# Nanobody substitutions against a HIT domain-containing protein

The target is a HIT domain-containing protein from an Actinomycetes bacterium.

Target sequence: MLAREGEHVAKGDGFVAIRDINPQADVHLLVLPERHVDTFRDVSAFTPDESSRMLAFIADTARQAGLEDYRVIVNAGAGAGQTVFHLHWHILGWTGGDAPGMVGV

Starting nanobody (both chains are numbered sequentially): QVQLVESGGGLVQVGGSLRLSCVVSGSISSLGLIGWYRQAPGKRREMVADIYGNGAASYAGSVKGRFTISRDNAKKTSYLQMNNVKPEDTGVYYCRLIHGRRYWGQGTQVTVSS

Predicted structure:
């Protein structure tokens, strides 16, 4: 998920955006801090400034992809479906129709 | 109403160069994600390159190092510079825009001859 630098669609302020290699939507991007943070449970280790920059980076990434309506998902822990223990946010856009009710990420 | 018009296609010799343009018109304030796709006869449409609003670009492996995607936001235009073309680059080239929904152009034919 995090391995290939040539796949970065955005990078800055301590964050990167990449394409998901197994997309579950017409547009499927991942946003993650460059520094290692295991799960969403650990965001209290971020300063208020870092947290603000993370949220802004997520929104900006969606805008750079031309998305107007999109879903943002984070899975916290293995019981909620997290399989890679480096904090990452899913950005999902459906550009040909309405979003489904459920999506497996 | 958003419309995409590709141009610049035509006949080009192996090893030559060609520049395609995609002009976006209609009521939009900014461009989003622009992609170039191609379809050879009997084959599926495949991604060639795309470029995000911030200028970040990605390429299919078969064209990396030979093709360059760019955008001019003021002109609402994307360009695909095709260098060192090969016979396998022959096909109809389509521009795709994601701006909320996705939009496709009608395509422009590129034919690489020896």
């Amino acid at each position: 998920m995090l391995a290939r630098e040539g796949e970065h669609v955005a990078k800055g302020d301590g964050f990167v955006a990449i394409r998901d290699i197994n997309p579950q939507a017409d547009v499927h991007l991942l946003v993650l801090p460059e520094r290692h943070v295991d799960t969403f449970r650990d965001v209290s280790a971020f300063t208020p400034d870092e947290s603000s920059r993370m949220l802004a980076f997520i929104a900006d990434t969606a805008r750079q992809a031309g998305l107007e309506d999109y879903r943002v998902i984070v899975n916290a822990g293995a019981g909620a479906g997290q399989t890679v223990f480096h904090l990452h946010w899913h950005i999902l856009g459906w550009t040909g129709g309405d979003a489904p009710g459920m999506v497996g990420v | 109403q958003v419309q995409l018009v590709e141009s610049g296609g035509g006949l080009v010799q192996v090893g030559g160069s060609l520049r395609l343009s995609c002009v976006v018109s209609g009521s939009i304030s900014s461009l989003g994600l622009i992609g170039w796709y191609r379809q050879a006869p009997g084959k599926r449409r495949e991604m060639v390159a795309d470029i995000y609003g911030n200028g970040a670009a990605s390429y299919a492996g078969s064209v990396k190092g030979r093709f360059t995607i760019s955008r001019d936001n003021a002109k609402k235009t994307s360009y695909l510079q095709m260098n060192n073309v090969k016979p396998e680059d022959t096909g109809v080239y389509y521009c795709r825009l994601i701006h909320g929904r996705r939009y496709w152009g009608q395509g422009t034919q590129v034919t690489v001859s020896s």

All structures and binding changes here are computed predictions, not laboratory observations.

## Around target Gly66, Arg19 and Thr95

Q: Before ordering the Gly32→Tyr, Arg101→Gln mutant, should I expect better or worse binding than from the starting sequence?

A: Far worse, by prediction. Gly32 in CDR1 only grazes target Gln64 and Gly66, and Arg101 in CDR3 grazes target Thr95. The mutant has no reliable pose. Tyrosine may crowd the interface, but neither substitution is tested alone.

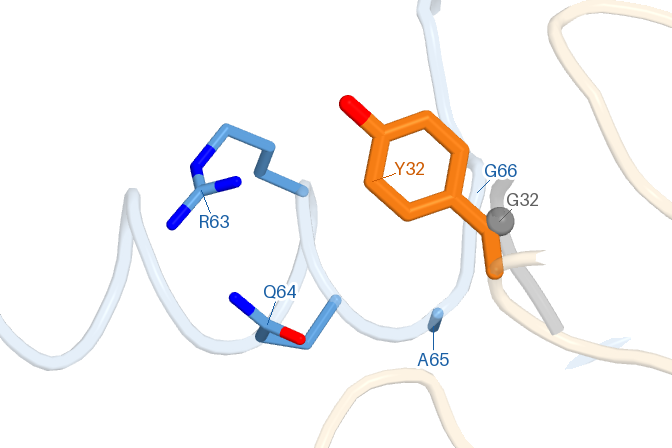
Gly32→Tyr near target Arg63 to Gly66, with old side chains gray, new ones orange and target residues blue. Each close-up shows one of several predicted models, with close polar atoms joined by dashes; the description keeps to bonds found in a majority of the models.

Q: Is the Gly100→Arg mutant a stronger or weaker binder than its parent sequence?

A: Weaker, the model predicts. Arginine keeps this CDR3 position's backbone hydrogen bond to target Gly66 and adds packing and a salt bridge with target Glu68. These gains do not explain the decline; perhaps the loop needs glycine's flexibility.

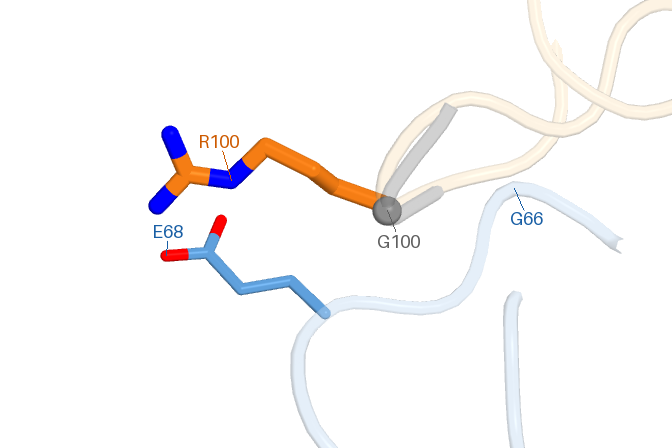
Gly100→Arg with target Gly66 and Glu68.

Q: Would Asp50→Pro help or hurt the interaction?

A: It is predicted to hurt badly. Asp50 in CDR2 forms a salt bridge with target Arg19, whereas the mutant cannot be placed with confidence. Proline removes the charge and may also distort the backbone.

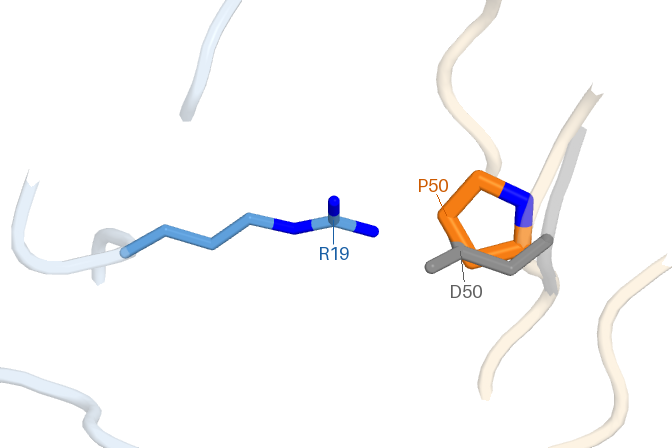
Asp50→Pro laid onto the earlier design's pose, beside target Arg19.

Q: Tighter or looser binding after Ile98→Pro with Arg102→Gln?

A: Much looser, as modelled. In CDR3, Ile98 rests against target Gly66 and Thr95, while Arg102 hydrogen-bonds to Thr95 and forms a salt bridge with target Asp26. No dependable pose emerges. Proline could disrupt the loop, though the two effects cannot be separated.

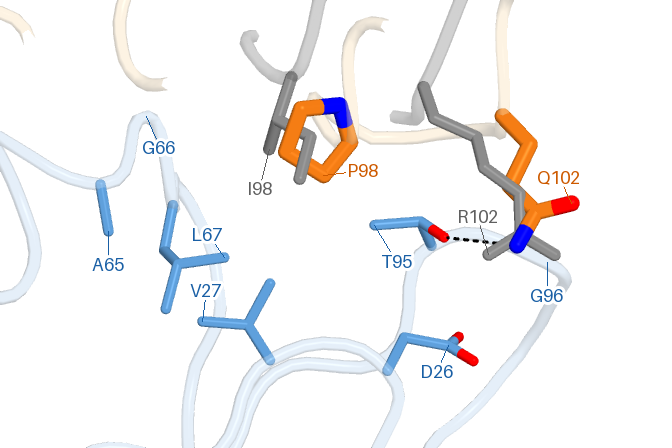
Ile98→Pro and Arg102→Gln near target Asp26, Gly66 and Thr95.

Q: Is Asp50→Ser bad news for binding?

A: Yes, the predicted drop is large. Serine makes no lasting target contact, and both the salt bridge and binder Tyr52's hydrogen bond to target Arg19 disappear. As with proline, the starting design seems to suffer when Arg19 loses its acidic partner.

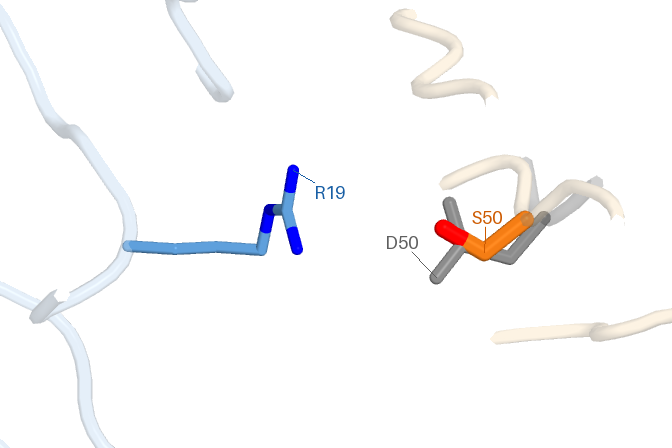
Asp50→Ser with target Arg19.

## The target loops at Glu68 and Thr95

Q: If I order the His99→Gln mutant, should I expect better or worse binding?

A: Better; predicted binding improves. His99 in CDR3 only brushes target Gly66 and Glu68, but glutamine hydrogen-bonds to Glu68. Its flexible amide probably reaches the carboxylate more easily than the ring does. This mutant becomes the parent sequence.

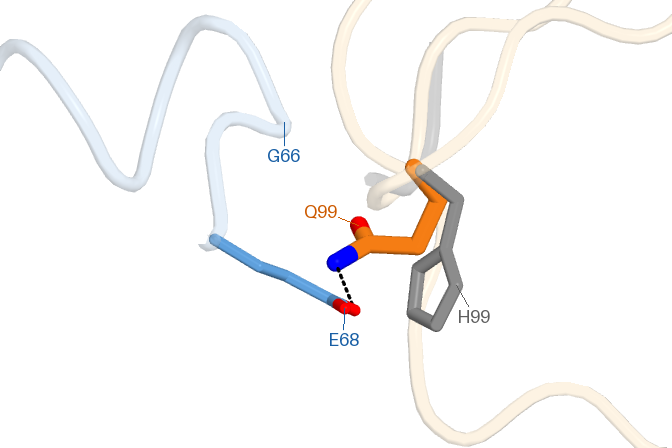
His99→Gln with target Gly66 and Glu68.

Q: Does Arg102→His make a stronger binder or a weaker one?

A: Neither; computed binding is about the same, so the parent sequence stays. Histidine loses the salt bridge to target Asp26, keeps the backbone bond and packing with target Thr95, and adds a hydrogen bond to it. Elsewhere, binder Lys64 pairs with target Glu7. The Asp26 bridge appears replaceable.

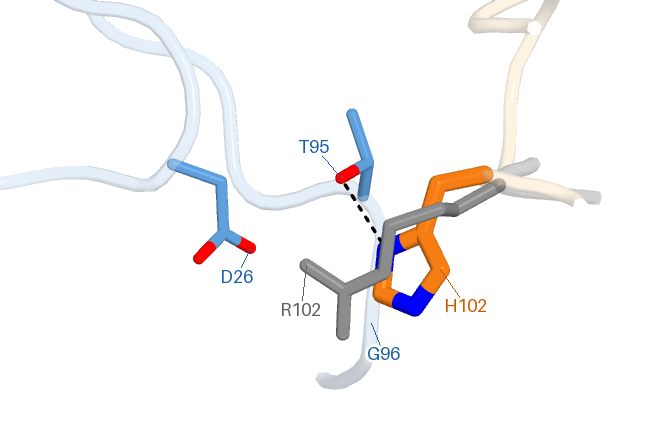
Arg102→His with target Asp26, Thr95 and Gly96.

Q: Would Gly53→Ile with Arg102→Thr help or hurt?

A: Help, the model predicts. Ile53 in CDR2 keeps glycine's backbone hydrogen bond to target Gln64 and adds packing against it. Thr102 retains the backbone bond to target Thr95, trading packing there and the salt bridge to target Asp26 for another hydrogen bond to Thr95. Binder Ser29 also gains a hydrogen bond to target Glu68. Either substitution could be responsible, and both enter the parent sequence.

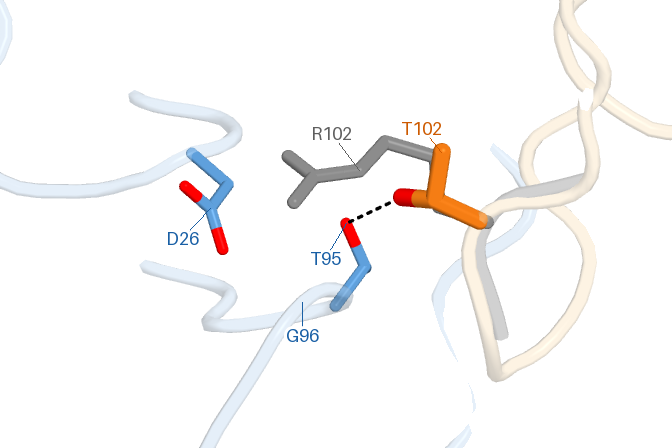
Arg102→Thr with target Asp26, Thr95 and Gly96.

Q: Is binding tighter or looser with Gly100→Asp?

A: Far looser, by prediction. The backbone bond to target Gly66 goes, as do the hydrogen bonds from binder Ser29 and Gln99 to target Glu68. New packing, binder Met47 on target Arg19 and binder Ile98 on target Val27, does not compensate. Repulsion from Glu68 may compound the cost of replacing glycine.

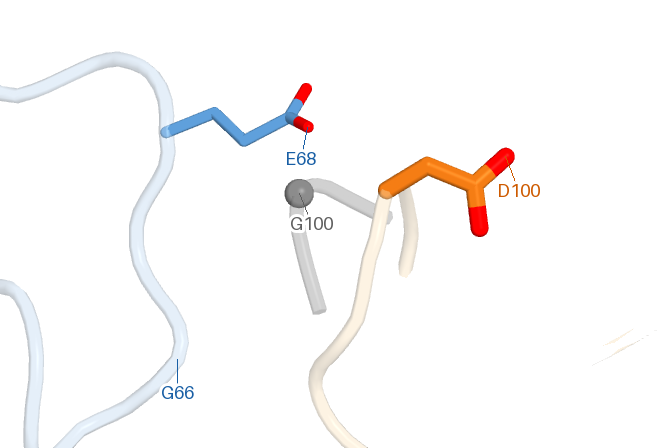
Gly100→Asp with target Gly66 and Glu68.

Q: Is Gln99→Ser with Thr102→Lys bad news for the binder?

A: Yes, predicted binding falls. Serine, probably too short, loses the hydrogen bond to target Glu68. Lysine keeps the backbone bond to target Thr95 but exchanges threonine's additional hydrogen bond for packing. Binder Tyr52 regains its bond to target Arg19, yet this is not enough. Either substitution could contribute.

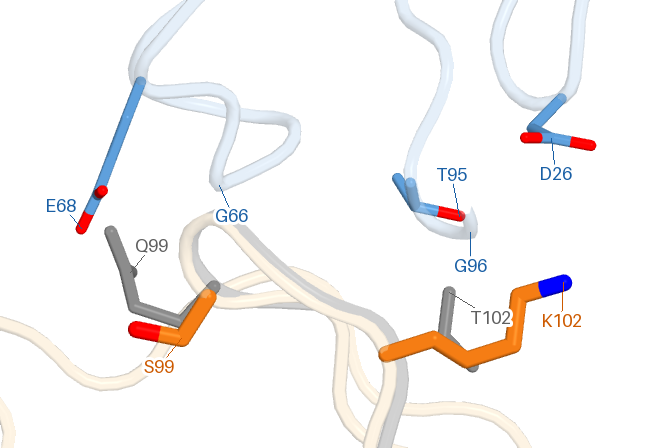
Gln99→Ser and Thr102→Lys near target Gly66, Glu68 and Thr95.

Q: I am considering ordering Ile98→Tyr. Should it bind better or worse than the parent sequence?

A: Much worse, as modelled. Isoleucine sits against target Gly66 and Thr95, while the tyrosine mutant finds no convincing pose. The ring is probably too large for the space between these loops.

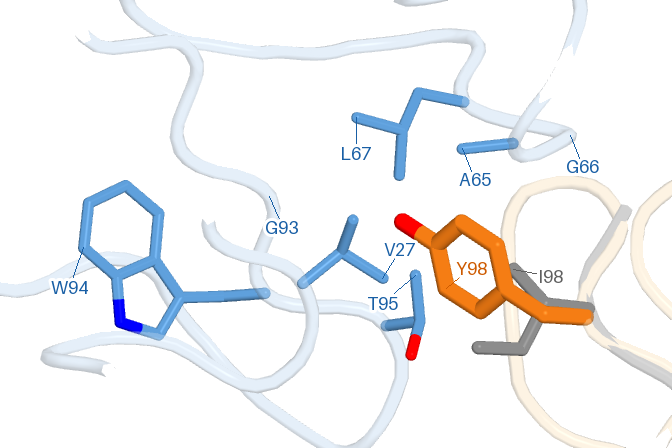
Ile98→Tyr laid onto the earlier design's pose, near target Val27, Gly66 and Thr95.

Q: Which describes the Ser29→Asp, Thr102→Met mutant: stronger or weaker?

A: Far weaker, by prediction. Position 29 in CDR1 loses its hydrogen bond to target Glu68, which may repel aspartate. Methionine keeps the backbone bond to target Thr95, with packing replacing the additional hydrogen bond. The share of each substitution is unknown.

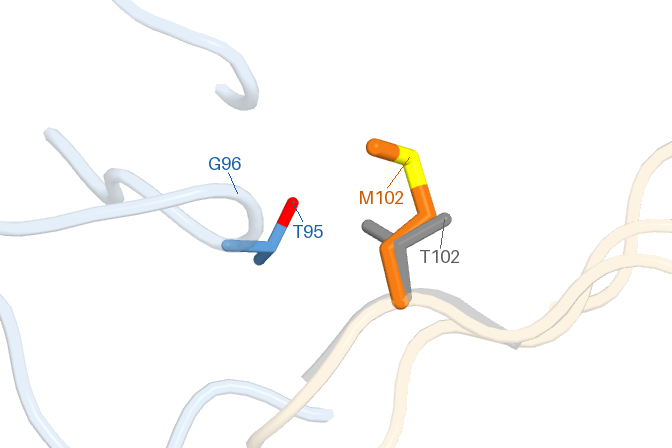
Thr102→Met with target Thr95 and Gly96.

Q: Would Gly100→Arg help or hurt in the current parent sequence?

A: It is again predicted to hurt. Arginine keeps the backbone bond to target Gly66 and forms salt bridges with target Glu68 and Asp69. However, binder Ser29 loses its bond to Glu68, and binder Asp50 its bridge to target Arg19. Even a complementary charge seems unable to offset the loss of glycine.

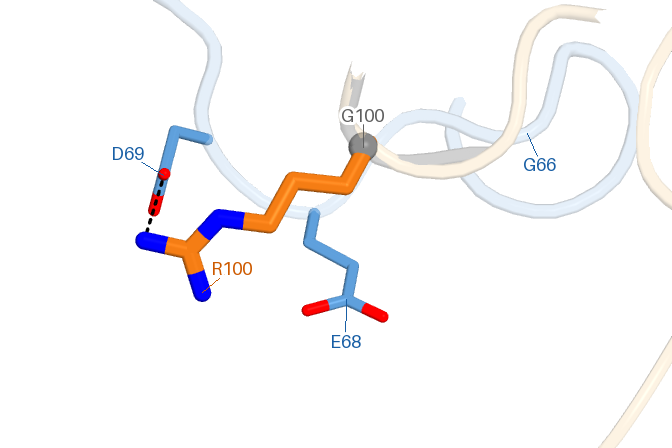
Gly100→Arg with target Gly66, Glu68 and Asp69.

## Around target Val9, Ala65 and Thr95

Q: Tighter or looser binding after Tyr52→Leu?

A: Much looser, the model predicts. Tyr52 in CDR2 lies against target Val9, Leu29, Gln64 and Ala65. Leucine keeps the other contacts but misses Leu29, suggesting that this largely nonpolar patch needs the ring's reach and breadth.

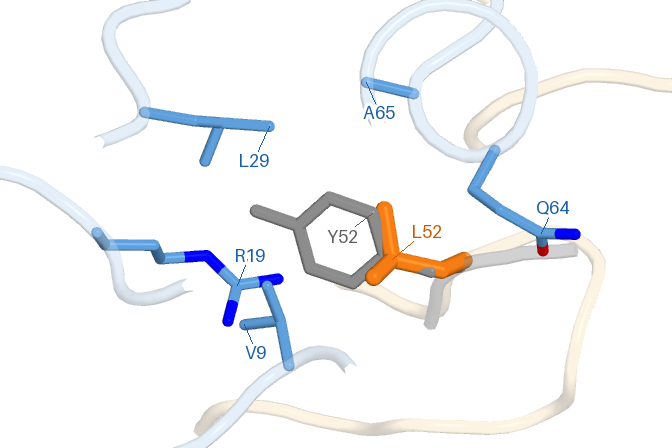
Tyr52→Leu with target Val9, Arg19, Leu29, Gln64 and Ala65.

Q: Does Ile98→Gln spell bad news for binding?

A: Yes, predicted binding drops sharply. Glutamine still meets target Thr95 but leaves target Gly66, and binder Thr102 loses its backbone bond to Thr95. Together with the tyrosine result, this suggests a site suited to a compact, nonpolar side chain.

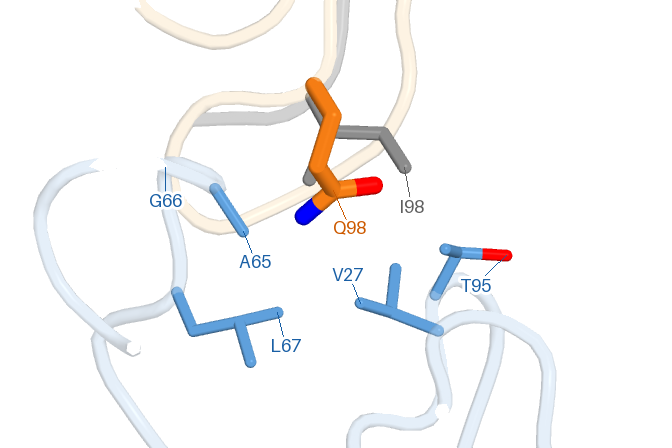
Ile98→Gln near target Val27, Gly66 and Thr95.

Q: Before I order Ser58→Phe, is it expected to bind better or worse?

A: Better, by prediction. Ser58 in CDR2 touches only target Arg19, whereas phenylalanine also covers target Glu7 and Val9. Binder Asp50 loses its salt bridge to Arg19, so the broader packing apparently outweighs that pairing. Phe58 joins the parent sequence.

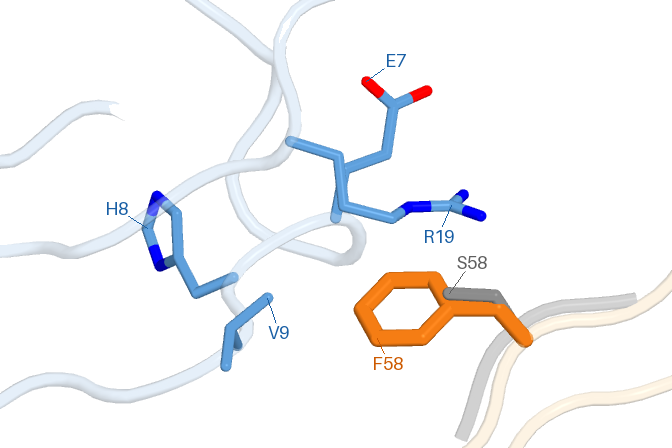
Ser58→Phe with target Glu7, His8, Val9 and Arg19.

Q: Do Tyr52→Ser and Phe58→Glu together give a stronger or weaker binder?

A: A far weaker one, as computed, with no trustworthy pose. Both rings covering target Val9 are removed, including the one that reaches target Leu29 and Ala65. Polar replacements probably leave this patch poorly covered, though their separate effects are unresolved.

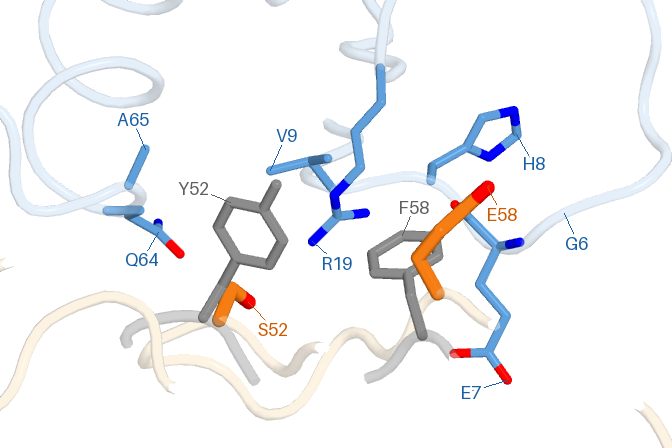
Tyr52→Ser and Phe58→Glu near target Glu7, Val9, Arg19 and Ala65.

## What the target wants from a binder

The best design carries Gly53→Ile, Ser58→Phe, His99→Gln and Arg102→Thr. It has a confidently modelled interface and is predicted to bind far better than the starting nanobody.

Final sequence: QVQLVESGGGLVQVGGSLRLSCVVSGSISSLGLIGWYRQAPGKRREMVADIYINGAAFYAGSVKGRFTISRDNAKKTSYLQMNNVKPEDTGVYYCRLIQGRTYWGQGTQVTVSS

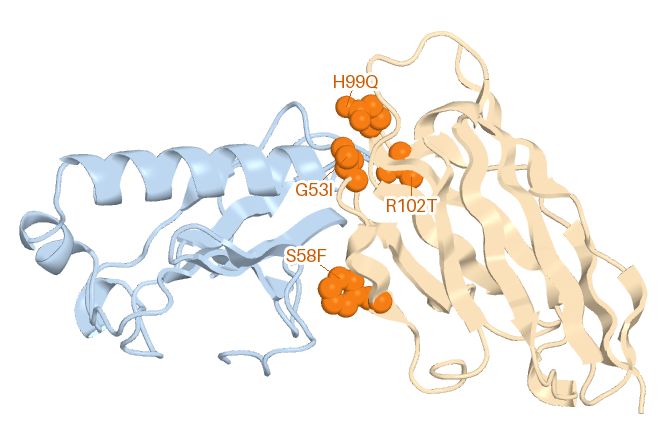
The final complex, with the target pale blue, the binder pale orange and side chains that differ from the start as orange spheres.

In CDR2, the predictions favor aromatic rings at binder positions 52 and 58, covering the target patch around Val9, Arg19, Leu29 and Ala65. Binder Ile53 and Asn54 hold target Gln64, although Ile53 is never tested alone. Asp50 is worth retaining: replacing it in the starting design is costly, even though the final model lacks its salt bridge.

In CDR3, the predictions favor compact, nonpolar Ile98 against target Thr95, Gln99 hydrogen-bonding to target Glu68, and Gly100 bonding through its backbone to target Gly66. Position 102 accepts arginine, histidine or threonine, each with a backbone bond to Thr95. Ser29 in CDR1 offers Glu68 another neutral partner.

The predictions argue against shrinking binder Tyr52, putting an aromatic or polar residue at 98, and replacing Gly100, even to gain a salt bridge. Acidic side chains near target Glu68 and prolines at these contact positions also look unfavorable.